Notes on a minibinder for the GbsR/MarR family transcriptional regulator of Mycobacterium sp.

The target is a GbsR/MarR family transcriptional regulator from Mycobacterium sp., and the binder is a small helical protein.

Target sequence: MGREDFRHAWAARAGNYFADTFGLAPITARLLAWLMICEPAEQSGSDLAAALGVSRASITSSLGLTQAARLVGRRSRPGDRTVYYVIDDGAWHSVLRRRITAMATFVEIADEAIDLLADDPSVRRIRDARDVFAWLGSLTDAPELQHPPKDSQK
Starting binder sequence: SPSDSMLKRVLVDFLFILLMVLASNGGDPSEDAEAFRKARELARSGTIEELKRFIQEVLEMIRRRQ

Predicted complex (target, then binder):
């Protein structure tokens, strides 16, 4: 298998893994996976539409959303008006932050049931899950999980 | 139990996100490789408490790179 064919196959597999494991939308997961393995590392919107096999409109919409979520970063080159895209320096911190927020939401849902159902046998199962999610969510206040170190951003 | 299996999956998924954060912060690639290897072993056969303990270890590794 040639290197380019391998990059596409790998990005498809890694993208599926990211969607399943990290809870990312499929196009977002594929975009991140491609940006991890692509050469050159900086890709134009046209490069990405071709690589993912999606319309230009679809990739433009996905790039807007992923930039706002700090998953994809923009880069410029001197003397070049084309906008290029890379994985955002804090992309994995952003993925982690979204997961922690989602876990905190479940804790609220679980607490409502625990409060209402008190002695019901289901409370133990709900509490067991709630306690794991709450423990993971308590990691939210750690500043090292919110942002990449400044030195690594170079 | 099915409940334990689901809780382990939650912890494992979180652990791998942390490892991606660890790797993105720079540092020693051989230390990263060992952490991923241990995570895969724990995903296969670890207990909830072993997973929680290793999550704390990875958090300390991330902290040391700040």
């Amino acid at each position: 298998m040639g290197r380019e064919d391998f990059r596409h196959a790998w990005a498809a597999r890694a993208g599926n893994y990211f969607a399943d494991t990290f809870g990312l939308a499929p196009i977002t997961a594929r975009l991140l996976a491609w940006l991890m393995i692509c050469e050159p590392a900086e890709q134009s919107g046209s490069d990405l539409a071709a690589a993912l096999g999606v319309s230009r409109a679809s990739i433009t919409s996905s790039l807007g959303l992923t930039q706002a979520a700090r998953l994809v970063g923009r880069r410029s080159r001197p003397g070049d008006r084309t906008v290029y895209y890379v994985i955002d320096d804090g992309a994995w911190h952003s993925v982690l932050r979204r997961r922690i927020t989602a876990m905190a939401t479940f804790v609220e849902i679980a607490d409502e049931a625990i409060d209402l159902l008190a002695d019901d046998p289901s409370v133990r199962r709900i509490r067991d899950a709630r306690d794991v999610f709450a423990w993971l969510g308590s990691l939210t206040d750690a500043p090292e999980l919110q942002h990449p170190p400044k030195d690594s951003q170079k | 139990s099915p409940s334990d299996s689901m809780l382990k999956r939650v912890l494992v998924d979180f652990l791998f996100i942390l490892l991606m954060v660890l790797a993105s912060n720079g540092g020693d690639p051989s230390e990263d490789a060992e952490a991923f290897r241990k995570a895969r072993e724990l995903a296969r056969s670890g207990t909830i408490e072993e997973l929680k303990r290793f999550i704390q270890e990875v958090l300390e590794m991330i902290r040391r790179r700040q």

Structures and outcomes alike were computed by a model, and nothing here was measured in a laboratory.

Trial 1 took the swaps Q56→D and I62→Y together, and the pair was predicted to bind worse than the incumbent, meaning the best design so far, here still the starting one. Both residues sit on the binder's helix 3. Q56 had lain against the target's W135, and D56 hardly reached it, perhaps because aspartate is shorter and charged. Y62 kept the contacts of I62 with target E144 and L145 and added hydrogen bonds to H93 and to the backbone of E144. Elsewhere, binder D13 lost its salt bridge with R99, L18 its contact with L96, and N25 its hydrogen bond to H93. The starting design stayed the incumbent.

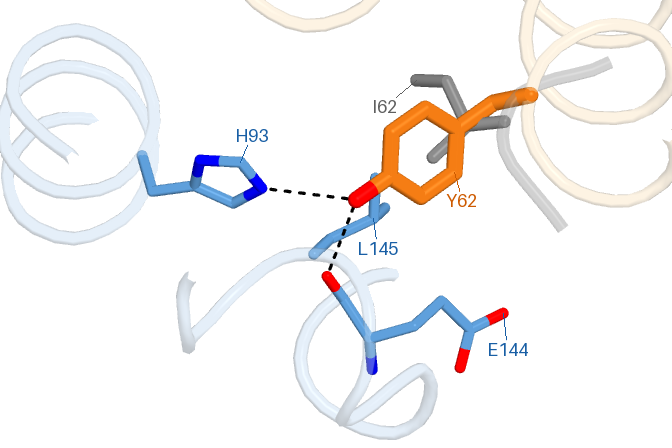
Close-up of I62→Y, with the old side chain in gray, the new one in orange, and the target's H93, E144 and L145 in blue. In every panel, a dashed line is a polar contact in that particular model; the discussion ignores those that don't recur across predictions.

Trial 2 concerned L7→N, D13→T, I17→W and R65→M, whose consequence for predicted binding was a large loss. The first three lie on helix 1. In the incumbent, L7 rested on target D128, A129 and V132; D13 touched T21 and formed a salt bridge with R99; and I17 sat among F22, V95, L96 and R99. R65, on helix 3, only grazed P149. The model could not place this variant with confidence, so there are no new contacts to compare. One plausible factor is that threonine cannot supply the negative charge D13 offered R99. The incumbent was kept.

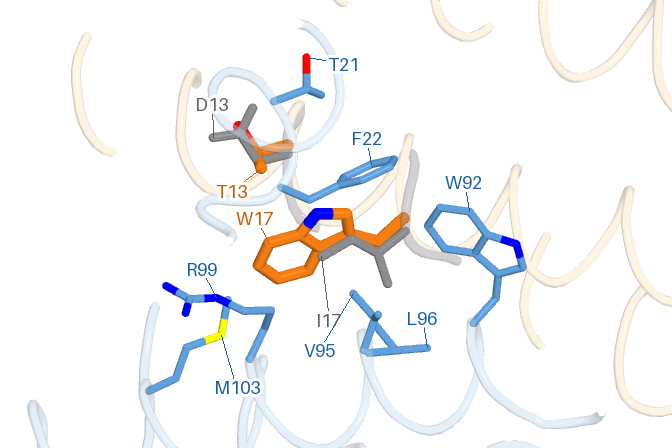
Close-up of I17→W and D13→T near the target's T21, F22, W92, V95, L96, R99 and M103.

If M20→L and R63→H went ahead, the model expected the incumbent to remain the better binder, by a plain margin. That was trial 3. On helix 1, L20 held the same target residues as M20, F22 and W92. On helix 3, R63 had both packed against E144 and paired with its charge, while H63 kept only a hydrogen bond to it. The likely reason is a weaker charge attraction, since histidine is often neutral. F14 gained T140 but lost I100 and L139, and N25 lost its hydrogen bond to H93. Neither swap was carried forward.

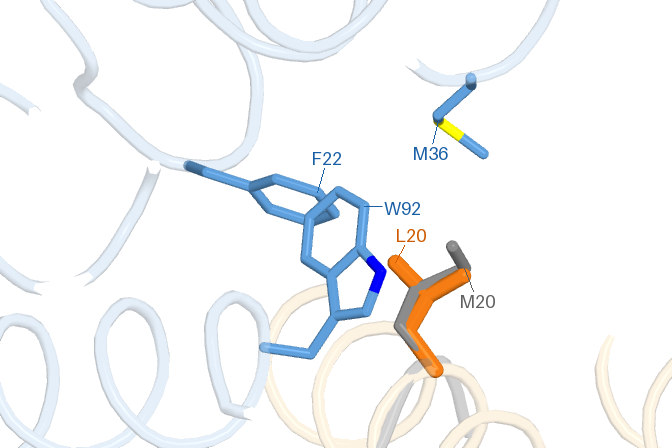
Close-up of M20→L beside the target's F22, M36 and W92.

With F16→W and R63→N, trial 4, predicted binding weakened. W16, on helix 1, brushed target Y17 and F22 as lightly as F16 had. N63, on helix 3, still lay against E144 but without the salt bridge, as expected when a positive charge is replaced by a neutral amide. N25 lost both H93 and P149, and I62 lost L145. The trial cannot divide the blame between the swaps, and the incumbent was unchanged.

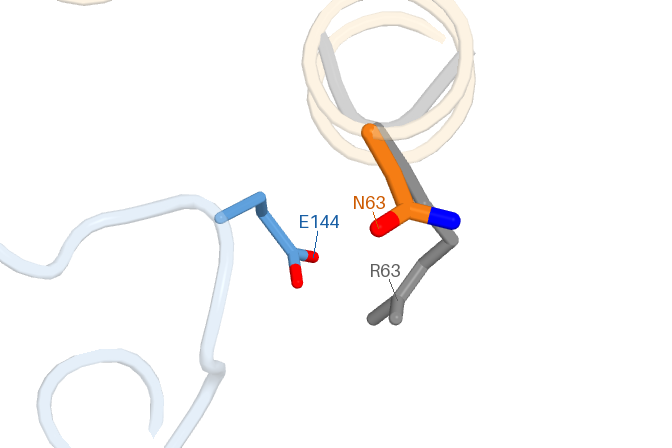
Close-up of R63→N facing the target's E144.

Consequence of F14→R, I17→V, S24→E and L59→F in trial 5: strongly weakened binding, by prediction. F14, on helix 1, had filled a greasy pocket formed by target L96, I100, M103, L136 and L139. I17 lay nearby, S24 barely met W92 and H93, and L59, on helix 3, sat on L139 and L145. No trustworthy placement came out for the variant. Forcing arginine's charge into the pocket of F14 is a likely contributor, though four swaps came at once. The incumbent stood.

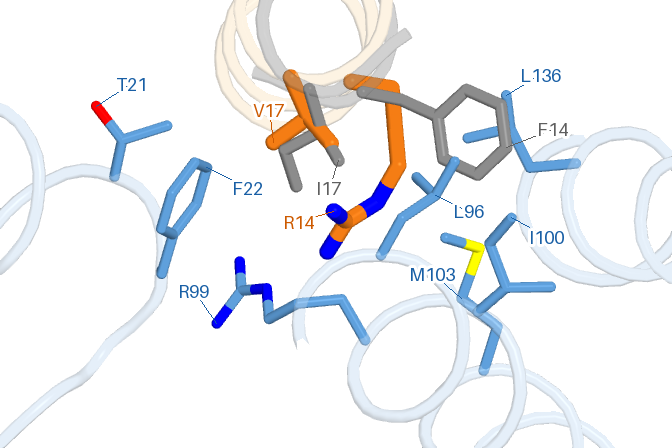
Close-up of F14→R and I17→V around the target's T21, F22, L96, R99, I100, M103 and L136.

M20→K and I62→V, the swaps of trial 6, likely made a much looser binder than the incumbent, according to the model. K20, on helix 1, kept W92 but let go of F22. V62, on helix 3, kept E144 but not L145. L18 also lost L96, and N25 its hydrogen bond to H93. Lysine's charge is probably costly to bury beside the aromatic residues that M20 had covered. The incumbent was again retained.

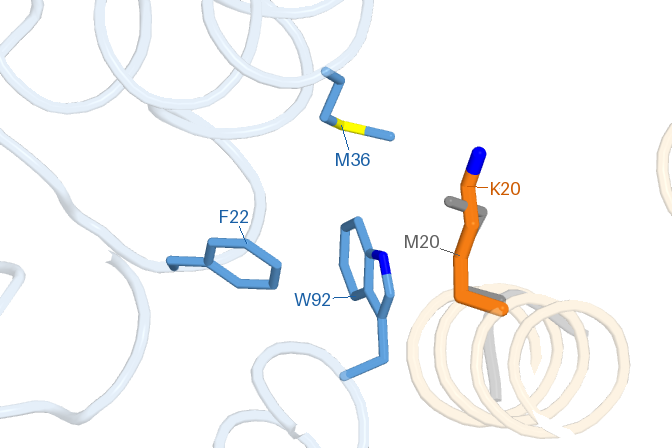
Close-up of M20→K near the target's F22, M36 and W92.

Trial 7 assessed the variant with L7→V and S24→I, and its predicted binding was far weaker than the incumbent's. Both positions are on helix 1. V7 still touched A129 and V132 but no longer D128, and I24 only skimmed D89, W92 and H93. L18 and V21 both lost L96, and N25 lost its hydrogen bond to H93. Valine is smaller than leucine and probably covered less of the greasy surface, but that alone hardly accounts for so large a drop. The incumbent remained in place.

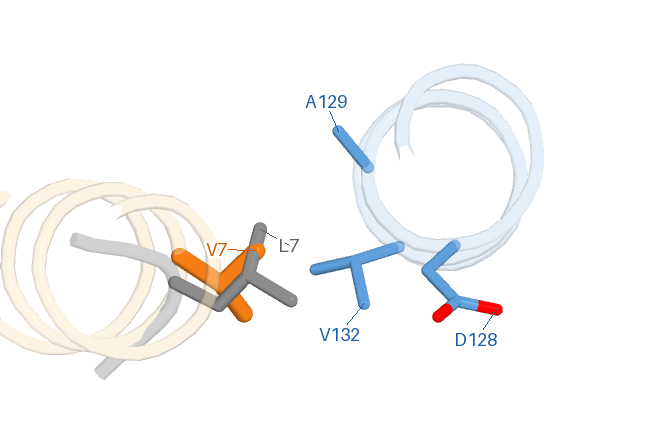
Close-up of L7→V against the target's D128, A129 and V132.

Trial 8 tested I17→N, V21→I, L22→Y and N25→M, all on helix 1, and predicted binding improved. N17 gave up V95 and R99 but kept F22 and L96, and its side chain hydrogen-bonded to the backbone of W92 and L96. I21 held the same W92, H93 and L96 as V21. Position 22 made no steady contact before or after. M25 lost N25's hydrogen bond to H93 and its steady packing on P149. F16 gained F22, while D13 lost R99, L18 lost L96 and I62 lost L145. The new hydrogen bonds may have helped, but the contacts do not settle which swap mattered. This four-swap design became the incumbent.

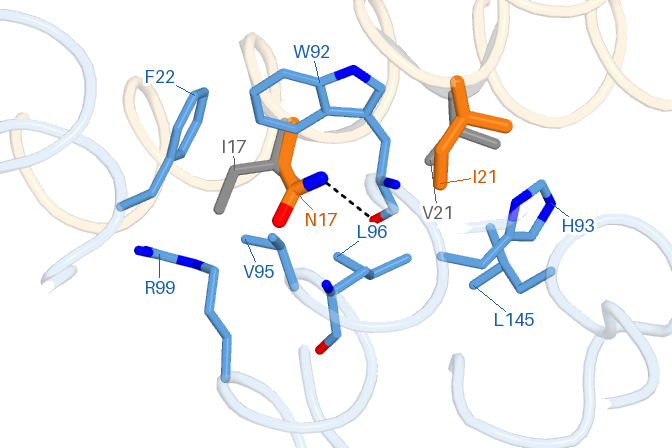
Close-up of I17→N and V21→I with the target's F22, W92, H93, V95, L96, R99 and L145.

If I21→N and K52→V, trial 9, went ahead, the incumbent was predicted to be the better binder by far. I21 had lain on W92, H93 and L96, and K52, on helix 3, on W135. The model settled on no reliable placement for the variant. Asparagine's polar amide is probably a poor replacement for a greasy side chain at position 21, although K52→V may have contributed. Neither swap was kept.

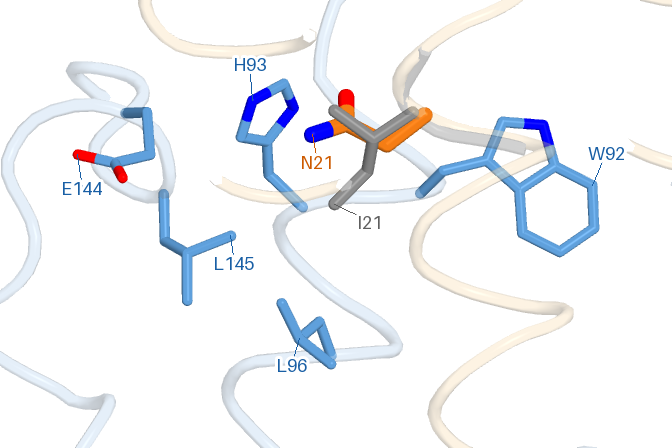
Close-up of I21→N, with the variant laid onto the earlier design's pose, near the target's W92, H93, L96, E144 and L145.

With S3→L and D32→A, trial 10, predicted binding improved. S3, near the start of helix 1, had touched nothing steadily, and L3 packed against target R125, probably because leucine is larger and reaches further than serine. D32, on helix 2, faced no target residue, and neither did A32. F16 gained Y17, F18 and W92. Against that, L7 lost D128, R9 lost a salt bridge with D20, and M20 lost F22. Both swaps were carried forward into a new incumbent.

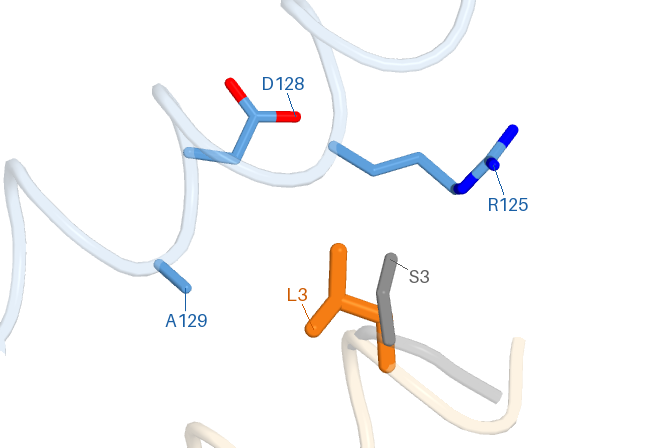
Close-up of S3→L near the target's R125, D128 and A129.

Consequence of L11→M, L15→A, N17→S and M25→Y, trial 11: weakened binding, as modelled. All four are on helix 1. M11 kept V132 and W135 but lost L136, and position 15 touched nothing either way. S17 kept only L96, losing F22 and both hydrogen bonds to the target's backbone, perhaps because serine is shorter than asparagine. Y25 did gain contacts: it packed on H93 and P149 and hydrogen-bonded to H93 and to the backbone of E144 and H147. L7 also gained F133, and I48 gained V132. These additions did not rescue the variant, and the incumbent stayed.

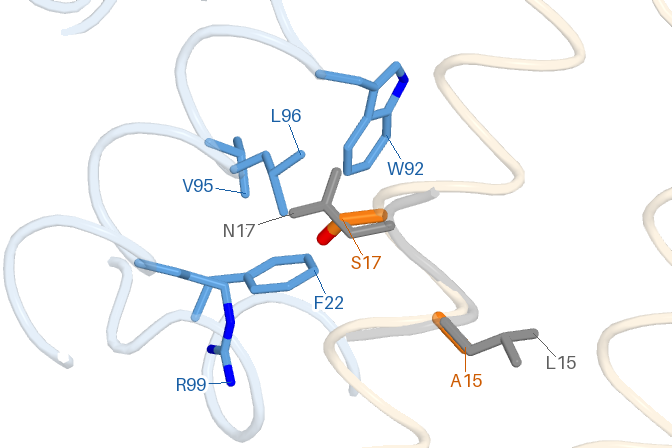
Close-up of N17→S and L15→A by the target's F22, W92, V95, L96 and R99.

Trial 12 combined D13→E, I48→N, I62→M and R63→Q, likely a looser binder than the incumbent by the model's reckoning. On helix 1, E13 gave up D13's hydrogen bond to Y17 but kept T21 and formed a salt bridge with R99. On helix 3, N48 lost a faint touch on V132, M62 gained L145 beside E144, and Q63 barely met E144. M20 gained F18, and F16 lost W92. The missing positive charge at position 63 may have loosened the hold on E144. The swaps were dropped.

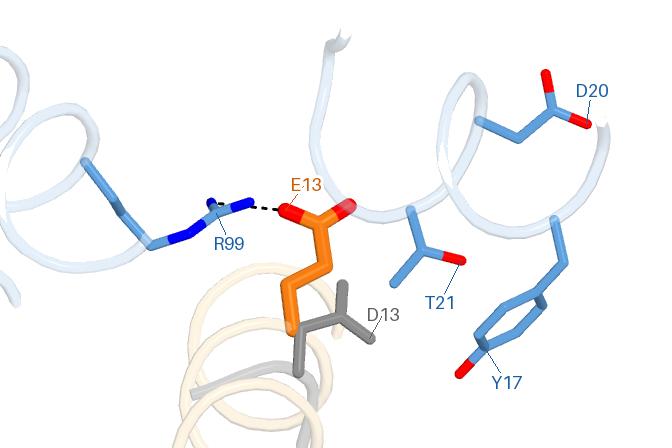
Close-up of D13→E near the target's Y17, D20, T21 and R99.

Trial 13 put D13→Q and N17→W, both on helix 1, up for assessment, and predicted binding was far weaker than the incumbent's. Q13 hydrogen-bonded to the backbone of T21 but lost Y17 and its packing on T21. W17 touched F22, L96 and R99, without N17's hydrogen bonds to the backbone of W92 and L96. F14 lost M103, and F16 lost W92. Tryptophan's bulk probably disturbed its neighbors. The incumbent was not replaced.

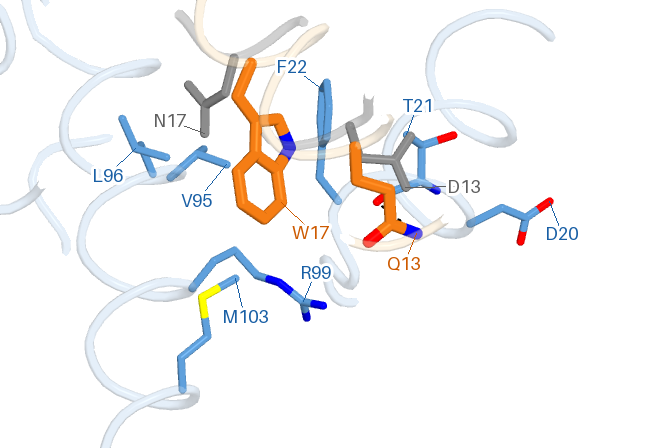
Close-up of N17→W and D13→Q around the target's D20, T21, F22, V95, L96, R99 and M103.

For L3→I and L7→E, the consequence reported in trial 14 was worse predicted binding. I3 held R125 just as L3 had. E7 packed on D128, A129 and V132 and hydrogen-bonded to the backbone of A129, but it also put a negative charge close to that of D128, and this repulsion is a reasonable suspect. R9 gained a hydrogen bond to the backbone of D20, and M20 gained F22, while F16 lost Y17, F18 and W92. The incumbent continued.

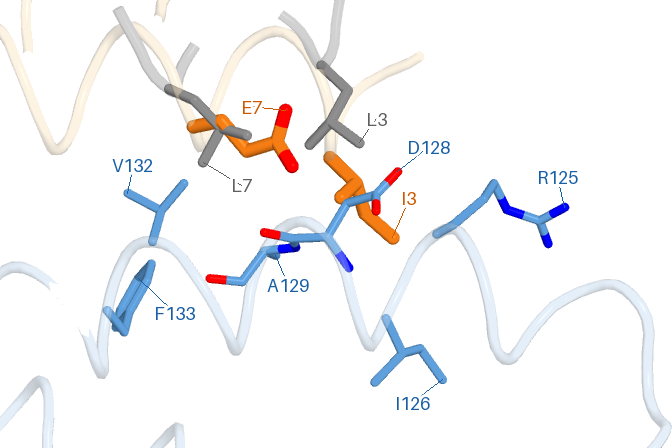
Close-up of L7→E and L3→I by the target's R125, I126, D128, A129, V132 and F133.

If D13→L, F14→Y, I21→Y and R65→L, trial 15, went ahead, the incumbent was expected to be much the better binder. In it, D13 met Y17 and T21; F14 packed on L96, M103, L136 and L139; I21 packed on W92, H93 and L96; and R65 had no steady partner. The variant's placement was too uncertain to read. Tyrosine's added hydroxyl may suit the greasy pocket of F14 poorly, though the swaps cannot be separated. None was adopted.

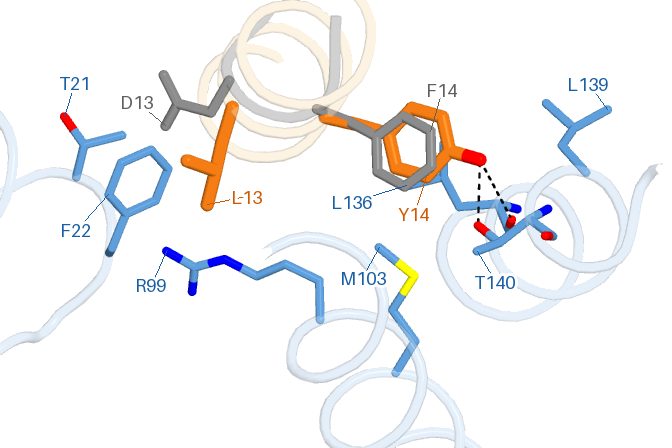
Close-up of F14→Y and D13→L near the target's T21, F22, R99, M103, L136, L139 and T140.

With L11→H, I21→Y, L59→I and I62→V, trial 16, predicted binding weakened greatly. L11, on helix 1, had packed on V132, W135 and L136, and I21 on W92, H93 and L96. On helix 3, L59 had covered L139 and L145, and I62 had met E144. Again the model gave no dependable placement. Histidine is more polar than leucine and probably suits the greasy surface under position 11 less well. The incumbent held its place.

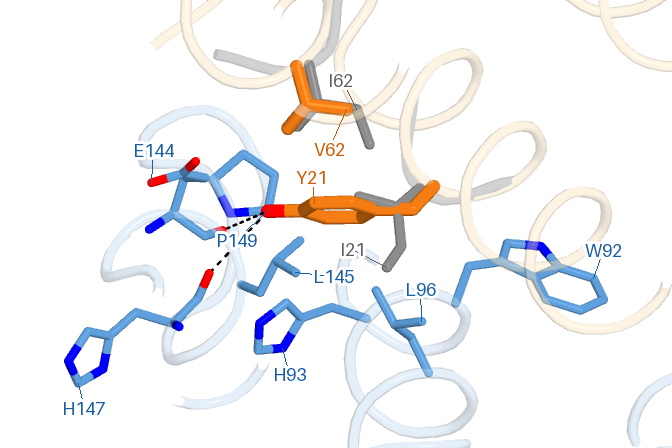
Close-up of I21→Y and I62→V near the target's W92, H93, L96, E144, L145, H147 and P149.

Consequence of D13→N and F14→M, trial 17: weakened binding, again by prediction. N13 lost Y17 but kept T21, with a side-chain hydrogen bond to that residue's backbone, and its own backbone hydrogen-bonded to R99. M14 kept L96, M103 and L136 but lost L139, perhaps because its slim chain fills the pocket less fully than an aromatic ring. N17 gained a hydrogen bond to R99 and R63 a salt bridge with E144, while F16 lost F18 and W92. The incumbent was left as it was.

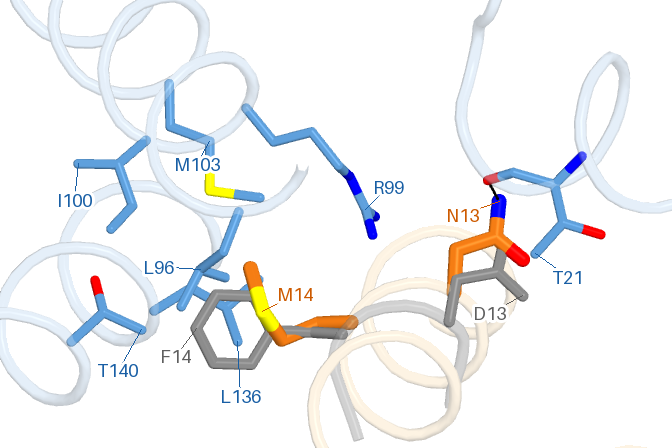
Close-up of F14→M and D13→N by the target's T21, L96, R99, I100, M103, L136 and T140.

N17→D and E50→D, trial 18, likely made the binder much looser than the incumbent, the model indicated. D17 formed a salt bridge with R99 and kept L96, but lost F22 and the hydrogen bonds to the backbone of W92 and L96. Position 50, on helix 3, touched nothing before or after, which points toward position 17 without proving it. Burying a negative charge beside greasy residues may have cost more than the salt bridge returned. Both swaps were discarded.

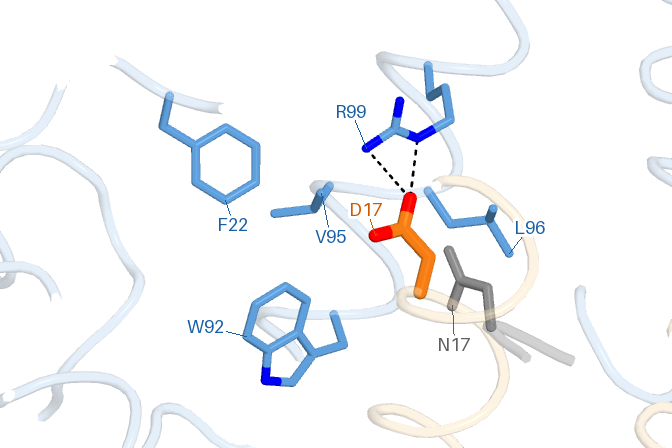
Close-up of N17→D with the target's F22, W92, V95, L96 and R99.

Trial 19 assessed N17→L with A23→L, both on helix 1, and predicted binding was about on par with the incumbent's. L17 packed on F22, W92, V95 and L96 but made none of N17's hydrogen bonds. Position 23 had no steady contact either way, and F14 lost M103. Wider greasy packing may have offset the lost hydrogen bonds. With no clear gain, the incumbent was kept.

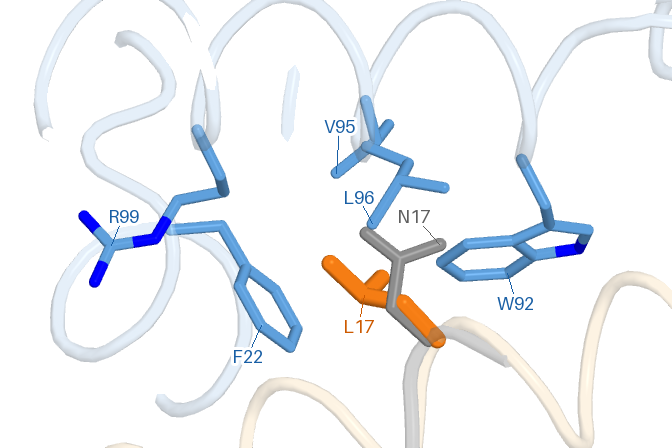
Close-up of N17→L among the target's F22, W92, V95, L96 and R99.

The overall best was therefore the design from trial 10, carrying S3→L, I17→N, V21→I, L22→Y, N25→M and D32→A. It was predicted to bind far better than the starting design, with a confidently modelled interface.

Final binder sequence: SPLDSMLKRVLVDFLFNLLMIYASMGGDPSEAAEAFRKARELARSGTIEELKRFIQEVLEMIRRRQ

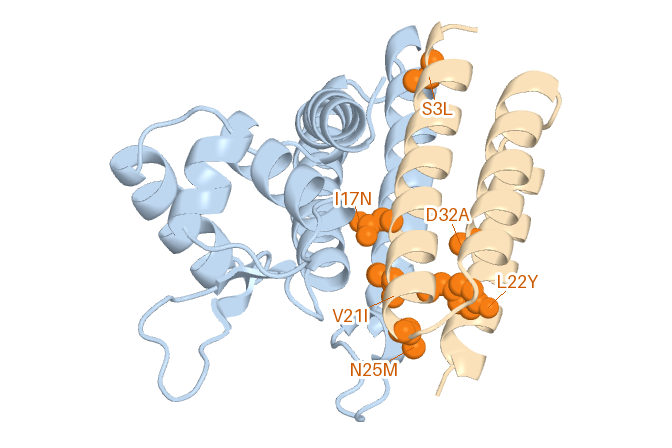
The whole final complex, with the target in pale blue, the binder in pale orange, and the side chains that differ from the start as orange spheres.

What this target wants, as far as the predictions go, is a greasy face on the binder's helix 1, supported by helix 3. Every trial changed at least two residues, so these lessons are leanings rather than proofs.

The predictions favor keeping F14 in its pocket of L96, M103, L136 and L139, since variants with R, Y or M there all fared worse. They also favor leucine at positions 7 and 11, over A129, V132, W135 and L136, and a greasy residue at position 21, against W92, H93 and L96. Valine and isoleucine both served at 21, while variants with N or Y lost a confident placement. F16 and M20 add cover over the aromatic residues F22 and W92, and a charge at position 20 is best avoided. L3 is a useful extra contact on R125, and isoleucine reached the same residue.

Position 17 is more flexible than it looks. Asparagine, with its hydrogen bonds to the target's backbone, and leucine, with packing alone, came out about equal, whereas variants with W, D, S or V all did worse. At position 13, beside Y17, T21 and R99, aspartate is the safest choice: T, E, Q, L and N all appeared in weaker variants, always alongside other swaps.

On helix 3, K52, I55 and Q56 cover W135, L59 covers L139 and L145, and I62 and R63 meet E144. A positive charge at 63 suits E144, and H, N and Q there all came in weaker combinations. Above all, the predictions advise against placing charge in the greasy pockets, or negative charge near D128, and against counting contacts alone, since several variants gained hydrogen bonds or salt bridges and were still predicted to bind less well.